Designing a minibinder for an Aliagarivorans META domain-containing protein

The target, a META domain-containing protein from Aliagarivorans: MSNIARFLSISAAFLLGACASTQDSHADLDSSRWYMTGEHYRIADIALPAFTLEKQGDDYKIAGTTGCNEFFASAAVSGDKLTVTTPLAMTRKACGEMSYQIELEFTQALEEGLTLVDGQWQLSNGAVMARVPSSN

The starting binder: MIYIDGEGEDDRIYISSRDPDDLSERVIRLFEESYSEEGYYVVLEEDYYDDDDGRYYIVFKLRRRQ

The predicted pose of the binder on its target:
């Protein structure tokens, strides 16, 4: 009969208040723009991956740059996961050595899927895509 | 991986893959939607296999709607 303390520990109401301020991840994704933050590679003066999501029916078109080449695909968002649903399509401009490595790691992470955490896409290699604020 | 080539003035876009299953009808529709502009659309012109690079190709051509 010592479970009464567990019911009183439902101060989880404090956590609900914090969680209630989190935005609906699916309602805000159409026309959203995302850029890779500089903390993972820590290299100045190199263009980093960026992309947009545009809703197309129940799916999205993901389109952007690897930092070197342009790419697009279809993608699905289910819960906190973004997964590509067609092969990535990409141009094949020549890249510098570091830009090529970033491109390979980024495209591999897209094919493995992205996870939405605290309003950012987490890549499997530890890189993060932050959201570009909307014009308002 | 699908490669996109033909970024020039020849009105053609070449897409290719080593895996022919990558060049599905769904992918073809995605390209048609992505490359259409006001006054233009793309049509599938041909497909072929290139022995030199081991890749399957689909060729789109831009057309004016008139």
């Amino acid at each position: 009969m010592s479970n009464i303390a567990r019911f009183l520990s439902i101060s989880a109401a404090f956590l609900l208040g914090a969680c209630a301020s989190t935005q609906d991840s699916h309602a805000d994704l159409d026309s959203s723009r995302w850029y890779m933050t500089g903390e993972h590679y820590r290299i100045a003066d190199i263009a980093l991956p960026a992309f947009t999501l545009e809703k197309q029916g129940d799916d999205y078109k993901i389109a952007g740059t690897t930092g070197c080449n342009e790419f697009f695909a279809s993608a699905a968002v289910s819960g906190d996961k973004l997964t590509v649903t067609t092969p990535l399509a990409m141009t094949r401009k020549a890249c510098g050595e570091m830009s090529y490595q970033i491109e390979l790691e980024f495209t591999q992470a897209l094919e493995e899927g992205l996870t939405l955490v605290d309003g950012q896409w987490q890549l499997s290699n530890g890189a993060v895509m932050a959201r570009v604020p909307s014009s308002n | 991986m699908i490669y996109i080539d033909g970024e020039g003035e020849d009105d053609r876009i070449y897409i290719s893959s080593r895996d022919p299953d990558d060049l599905s009808e769904r992918v073809i529709r995605l390209f048609e939607e992505s490359y259409s502009e006001e006054g233009y659309y793309v049509v599938l012109e041909e497909d072929y296999y290139d022995d030199d690079d081991g890749r399957y190709y689909i060729v789109f051509k831009l057309r004016r709607r008139q």

All structures and outcomes here are computed rather than measured, and may not reflect real binding.

1. In predicted binding, is changing the binder's leucine 30 to proline an improvement or a regression over its parent, the best design so far? Result: A large regression. From the binder's helix, Leu30 rests against target Phe72 and Ala73. Proline keeps no steady contact and the binder shifts, probably because proline both removes that packing and distorts the helix.

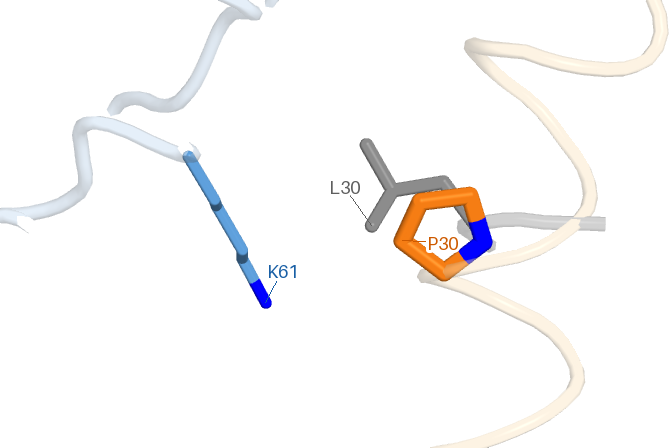
Leucine 30 to proline near target Lys61, with the old binder overlaid on the new pose, the old side chain gray, the new one orange and target residues blue. These views use one predicted model apiece and draw its polar contacts as dashes; the text follows the consensus of the predictions, so the two can differ.

2. Is any binding penalty predicted for arginine 26 to histidine? Result: Yes, a penalty. The binder's helical Arg26 forms a salt bridge with target Asp59 and hydrogen-bonds to Thr85. Histidine, shorter and mostly uncharged, only touches Thr86, so lost polar reach is a likely cause.

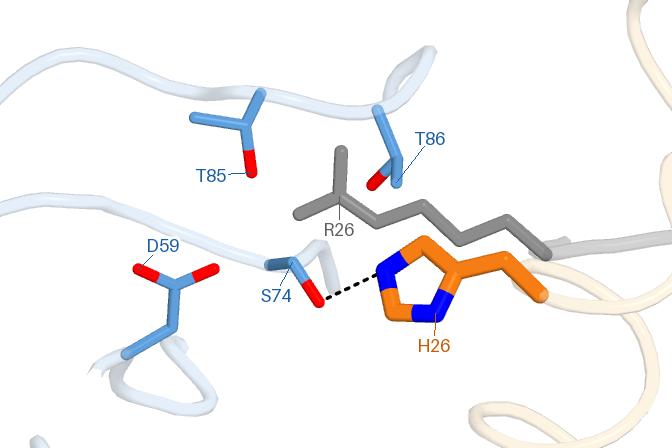
Arginine 26 to histidine, with target Asp59, Ser74, Thr85 and Thr86.

3. Is predicted binding lower or higher after glutamate 7 to leucine together with arginine 26 to histidine? Result: Lower. Position 7, on the binder's first strand, has no steady target contact before or after, and His26 has none here either. Since histidine alone already loses ground, it is the likelier culprit.

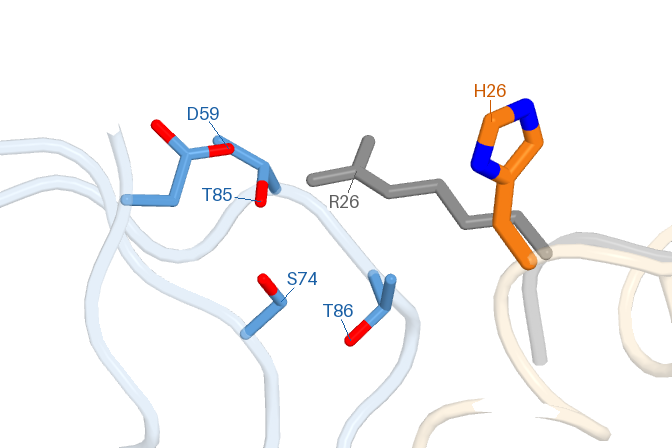
Arginine 26 to histidine in the double variant, with target Asp59, Ser74, Thr85 and Thr86.

4. Is the arginine 26 to tryptophan variant expected to keep, gain or lose binding? Result: Likely to lose a great deal. Tryptophan lies against target Ser74 and Thr86 but gives up the bonds to Asp59 and Thr85. This polar patch seems to suit a flexible, charged side chain better than either ring.

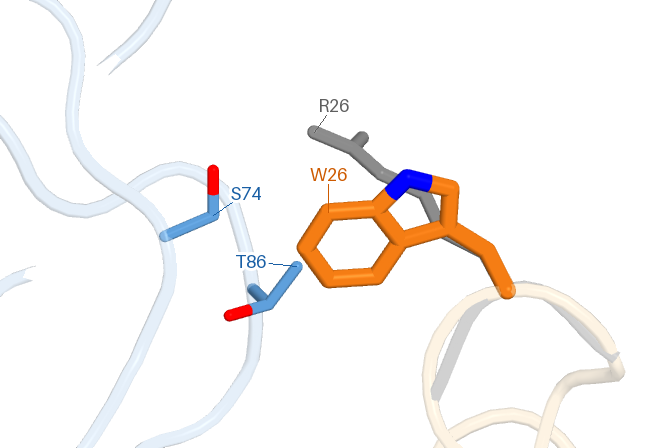
Arginine 26 to tryptophan near target Ser74 and Thr86, with the old binder overlaid on the new pose.

5. Do isoleucine 2 to valine and phenylalanine 31 to leucine together strengthen or weaken the modelled complex? Result: They strengthen it, and this variant becomes the parent. On the first strand, Val2 keeps the backbone hydrogen bonds to target Leu88 and Met90 but leaves Pro87. In the helix, Leu31 keeps Phe72 but leaves Ala89. Binder Arg26 trades Thr85 for Ser74, Leu30 also reaches Ser74, and Glu33 gains a hydrogen bond to Gln56. Smaller side chains may let the helix settle differently, though neither substitution can be credited alone.

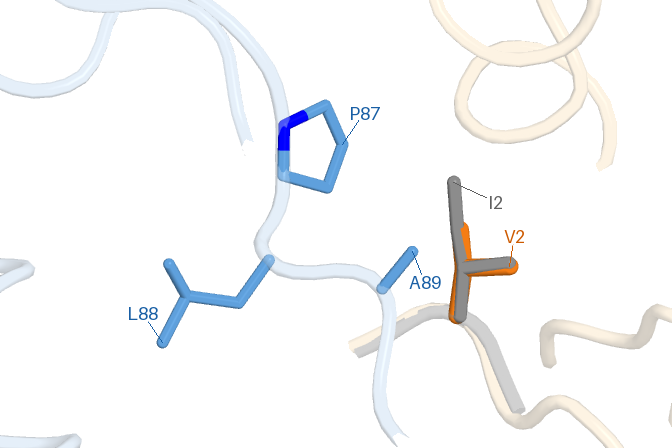
Isoleucine 2 to valine, with target Pro87, Leu88 and Ala89.

6. Is leucine 30 to valine a predicted improvement or regression over the new parent? Result: A large regression. Leu30 now spans target Lys61, Phe72, Ala73 and Ser74, whereas valine reaches only Lys61 and Phe72. It is probably too short for the site, and its branching near the backbone is less favorable in a helix.

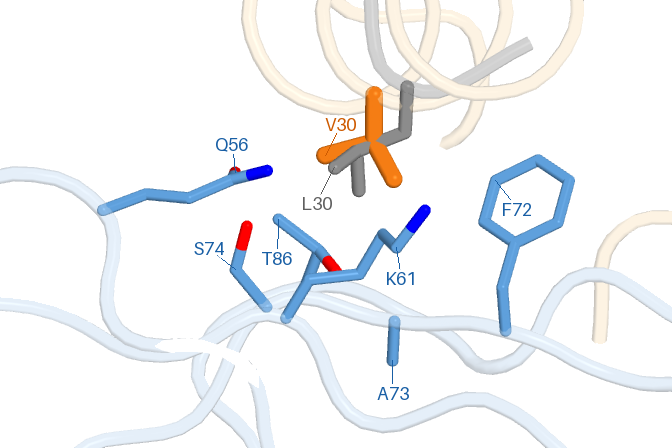
Leucine 30 to valine, with target Lys61, Phe72, Ala73 and Ser74.

7. Is any binding penalty expected from glutamate 33 to leucine with serine 34 to glutamate? Result: None, and no bonus either, so the parent stays. In the helix, Leu33 loses the hydrogen bond to target Gln56 and merely grazes it. Glu34 replaces serine's hydrogen bond to Lys61 with a salt bridge and meets Phe72. The effects may cancel, or both may be small.

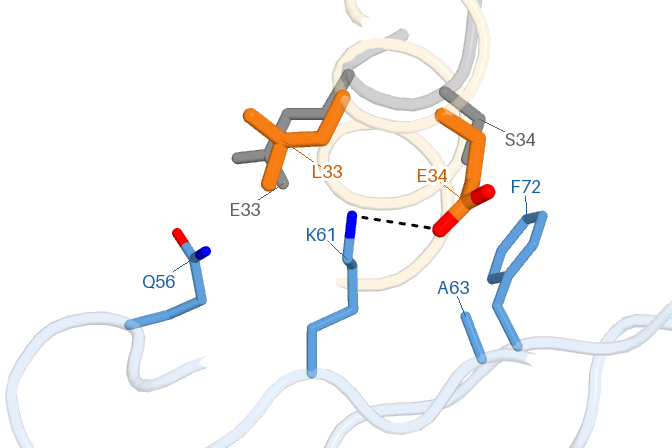
Glutamate 33 to leucine and serine 34 to glutamate, with target Gln56, Lys61 and Phe72.

8. Is predicted binding lower or higher after isoleucine 4 to histidine? Result: Much lower. The binder's Ile4 nestles among target Phe72, Ala89, Met90 and Thr91, while its backbone hydrogen-bonds to Met90. Histidine holds none of these, and the binder sits differently. A polar ring seems a poor fit for this largely nonpolar site.

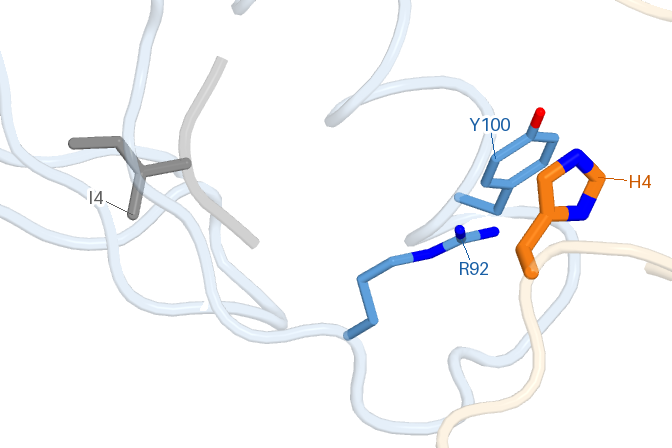
Isoleucine 4 to histidine near target Arg92 and Tyr100, with the old binder overlaid on the new pose.

9. Should serine 34 to glutamate, on its own, keep, gain or lose modelled binding? Result: Likely to keep it, leaving the parent unchanged. Glu34 again pairs with target Lys61 and touches Phe72. An exposed salt bridge may be worth little more than serine's hydrogen bond, and the match with variant 7 suggests that Leu33 matters little too.

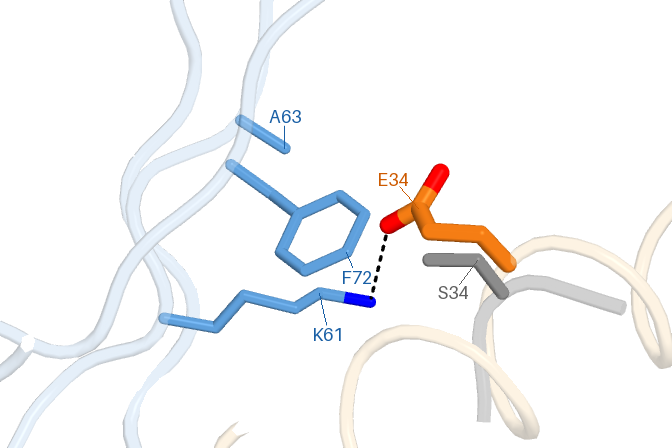
Serine 34 to glutamate, with target Lys61, Ala63 and Phe72.

10. Do leucine 30 to threonine and leucine 31 to tyrosine strengthen or weaken the predicted complex? Result: They weaken it greatly. Both leucines lean on target Phe72 in the parent, but the variant cannot be placed reliably, so its contacts are unknown. Threonine may share valine's shortcomings, though the blame cannot be divided.

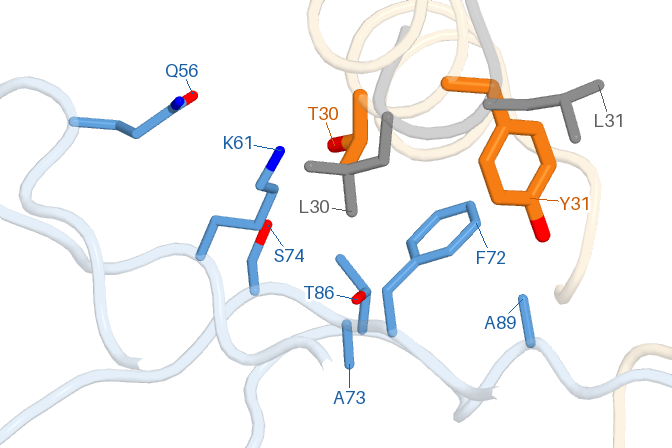
Leucine 30 to threonine and leucine 31 to tyrosine, with target Lys61, Phe72, Ala73, Ser74 and Ala89.

11. For predicted binding, is leucine 30 to histidine an improvement or a regression? Result: A regression. Histidine still touches target Phe72 and Ala73 and adds hydrogen bonds involving Lys61 and Ser74. However, binder Val27 loses Thr86, and binder Glu37 loses its salt bridge to Lys61. The new polar bonds apparently do not make up for leucine's nonpolar fit.

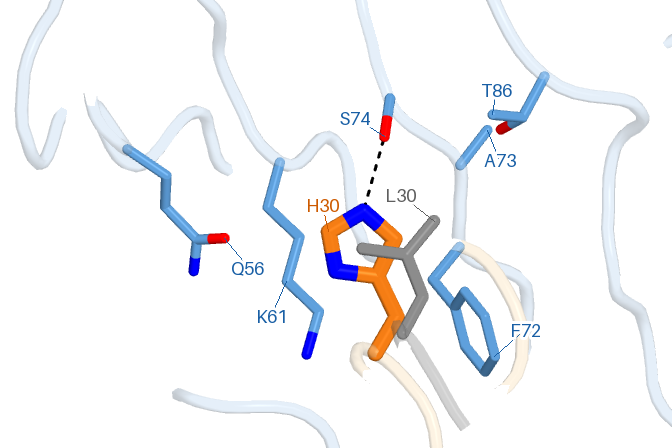
Leucine 30 to histidine, with target Lys61, Phe72, Ala73 and Ser74.

12. Does isoleucine 4 to leucine carry any predicted binding penalty? Result: Yes, a large one. Position 4 loses its hold on the site around target Phe72 and Met90, and the binding pose changes. Leucine matches isoleucine in size and greasiness, so shape probably matters too: branching next to the backbone suits a strand.

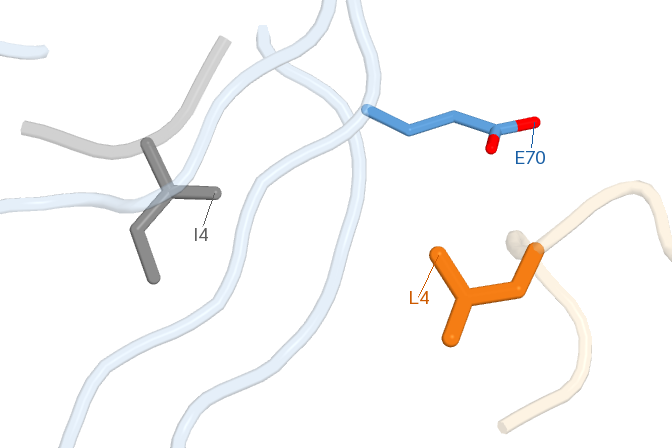
Isoleucine 4 to leucine near target Glu70, with the old binder overlaid on the new pose.

13. Is computed binding lower or higher after serine 34 to phenylalanine? Result: Higher, and this variant is the new parent. Serine's hydrogen bond to target Lys61 gives way to a ring lying against Glu70 and Phe72. Binder Glu33 gains a salt bridge to Lys61, while Val2 and Val27 reach Pro87. The ring plausibly covers Phe72 better than serine or glutamate can.

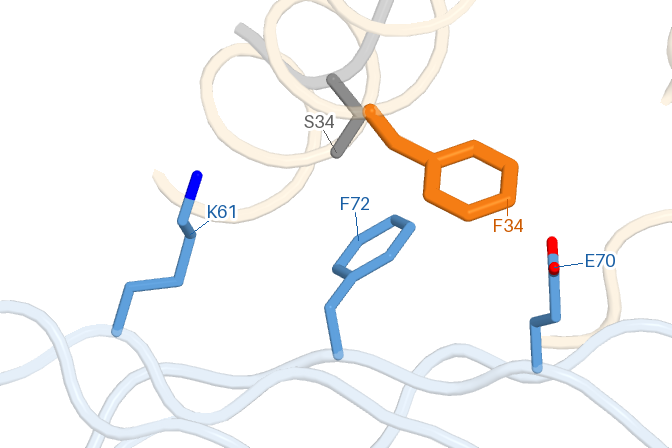
Serine 34 to phenylalanine, with target Lys61, Glu70 and Phe72.

14. Is the leucine 30 to methionine variant expected to keep, gain or lose binding? Result: Likely to lose binding. Methionine retains target Phe72, Ala73 and Ser74 but exchanges Lys61 for Thr86, and binder Val27 slips off Pro87. Even another nonpolar side chain falls short, which suggests that the site prefers leucine's compact, forked shape.

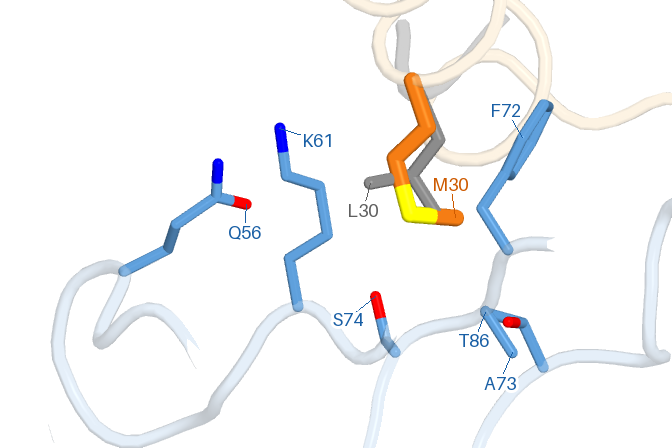
Leucine 30 to methionine, with target Lys61, Phe72, Ala73, Ser74 and Thr86.

15. Do valine 2 to alanine and aspartate 5 to glutamate strengthen or weaken the modelled complex? Result: They weaken it greatly. Position 2 loses target Pro87, Ala89 and its backbone pairing, position 5 loses its salt bridge to Arg92, and the binder lies differently. Alanine offers less packing and glutamate moves the charge outward, so either could unsettle the first strand.

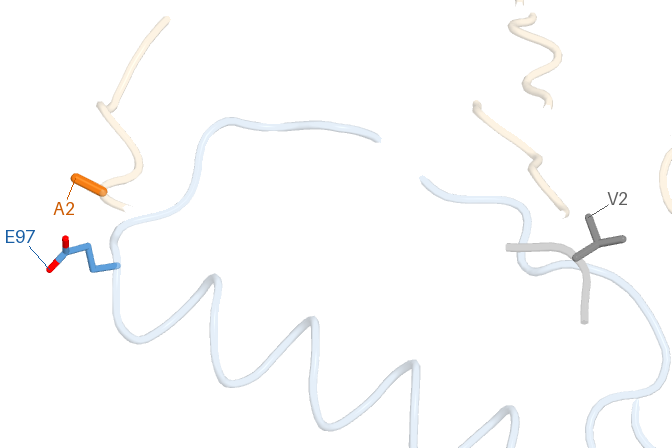
Valine 2 to alanine near target Glu97, with the old binder overlaid on the new pose.

16. Is aspartate 5 to phenylalanine predicted to be an improvement or a regression over the parent? Result: A regression. The salt bridge to target Arg92 disappears, and the ring finds no lasting partner. This strand position appears to need its negative charge.

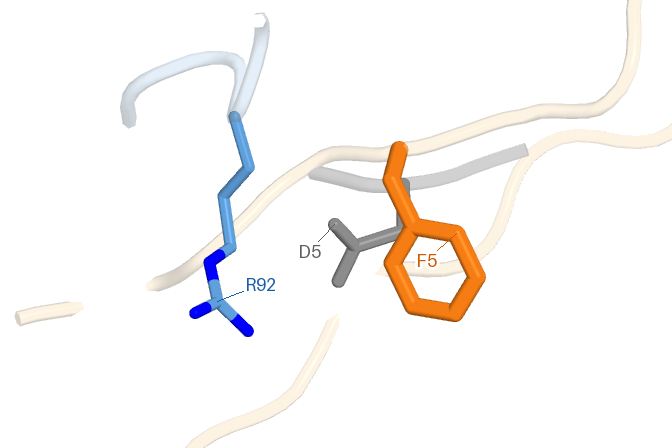
Aspartate 5 to phenylalanine, with target Arg92.

17. Is any binding penalty predicted for glutamate 38 to lysine? Result: None; it is a bonus, and this variant becomes the parent. The binder's helical Glu38 has no steady target contact, whereas lysine forms a salt bridge with target Glu70. Reversing the charge probably helps by complementing that acidic neighbor.

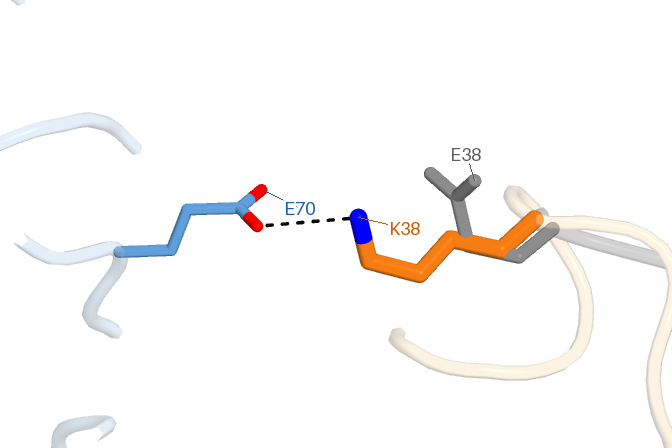
Glutamate 38 to lysine, with target Glu70.

18. Is predicted binding lower or higher after glutamate 33 to glutamine? Result: Neither; it is essentially the same, and the parent stays. Glutamine keeps the hydrogen bond to target Gln56 and meets Lys61 with a hydrogen bond in place of a salt bridge. Charge here seems dispensable.

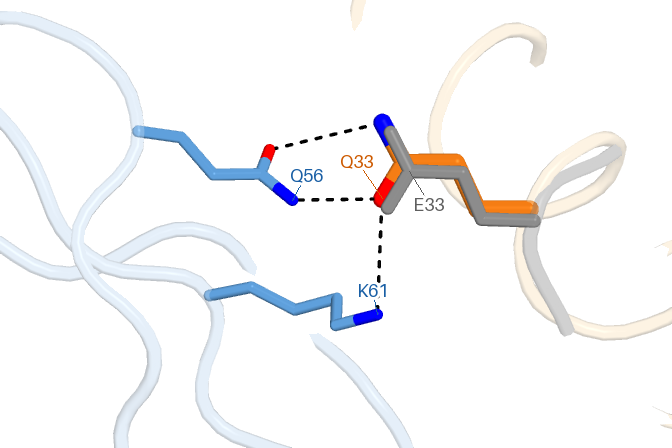
Glutamate 33 to glutamine, with target Gln56 and Lys61.

The best design overall is variant 17, which carries Val2, Leu31, Phe34 and Lys38. Its interface is modelled with confidence, and it is predicted to bind far better than the starting binder.

Final sequence: MVYIDGEGEDDRIYISSRDPDDLSERVIRLLEEFYSEKGYYVVLEEDYYDDDDGRYYIVFKLRRRQ

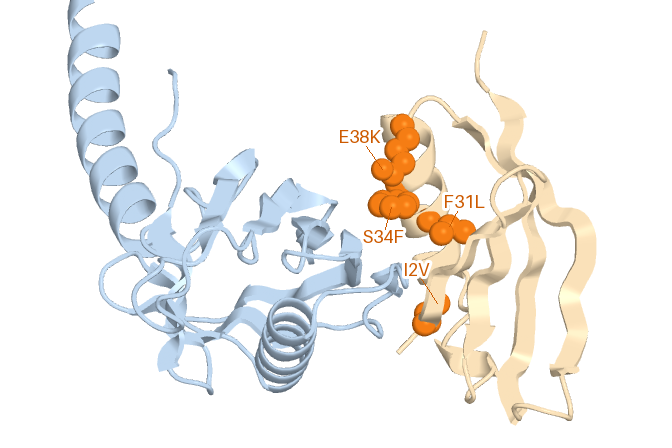
The whole final complex, with the target pale blue, the binder pale orange and side chains that differ from the start as orange spheres.

What does this target want from a binder? The predictions favor a first strand that pairs its backbone with target Leu88, Met90 and Arg92. That strand does best with isoleucine at position 4 and aspartate at 5, facing Arg92. Valine serves at 2, though it is tested only together with Leu31.

On the helix, the predictions favor nonpolar side chains around target Phe72: leucine at 30 and 31, and phenylalanine at 34. Lysine at 38 complements target Glu70, while position 33 is tolerant. Arginine is preferred at 26, although the final model retains only its contact with Thr86, so its early polar bonds may not be the whole explanation.

The predictions argue against rings at 5 or 26, against pairing Ala2 with Glu5, and above all against replacing Ile4 or Leu30, where even similar side chains fare worse.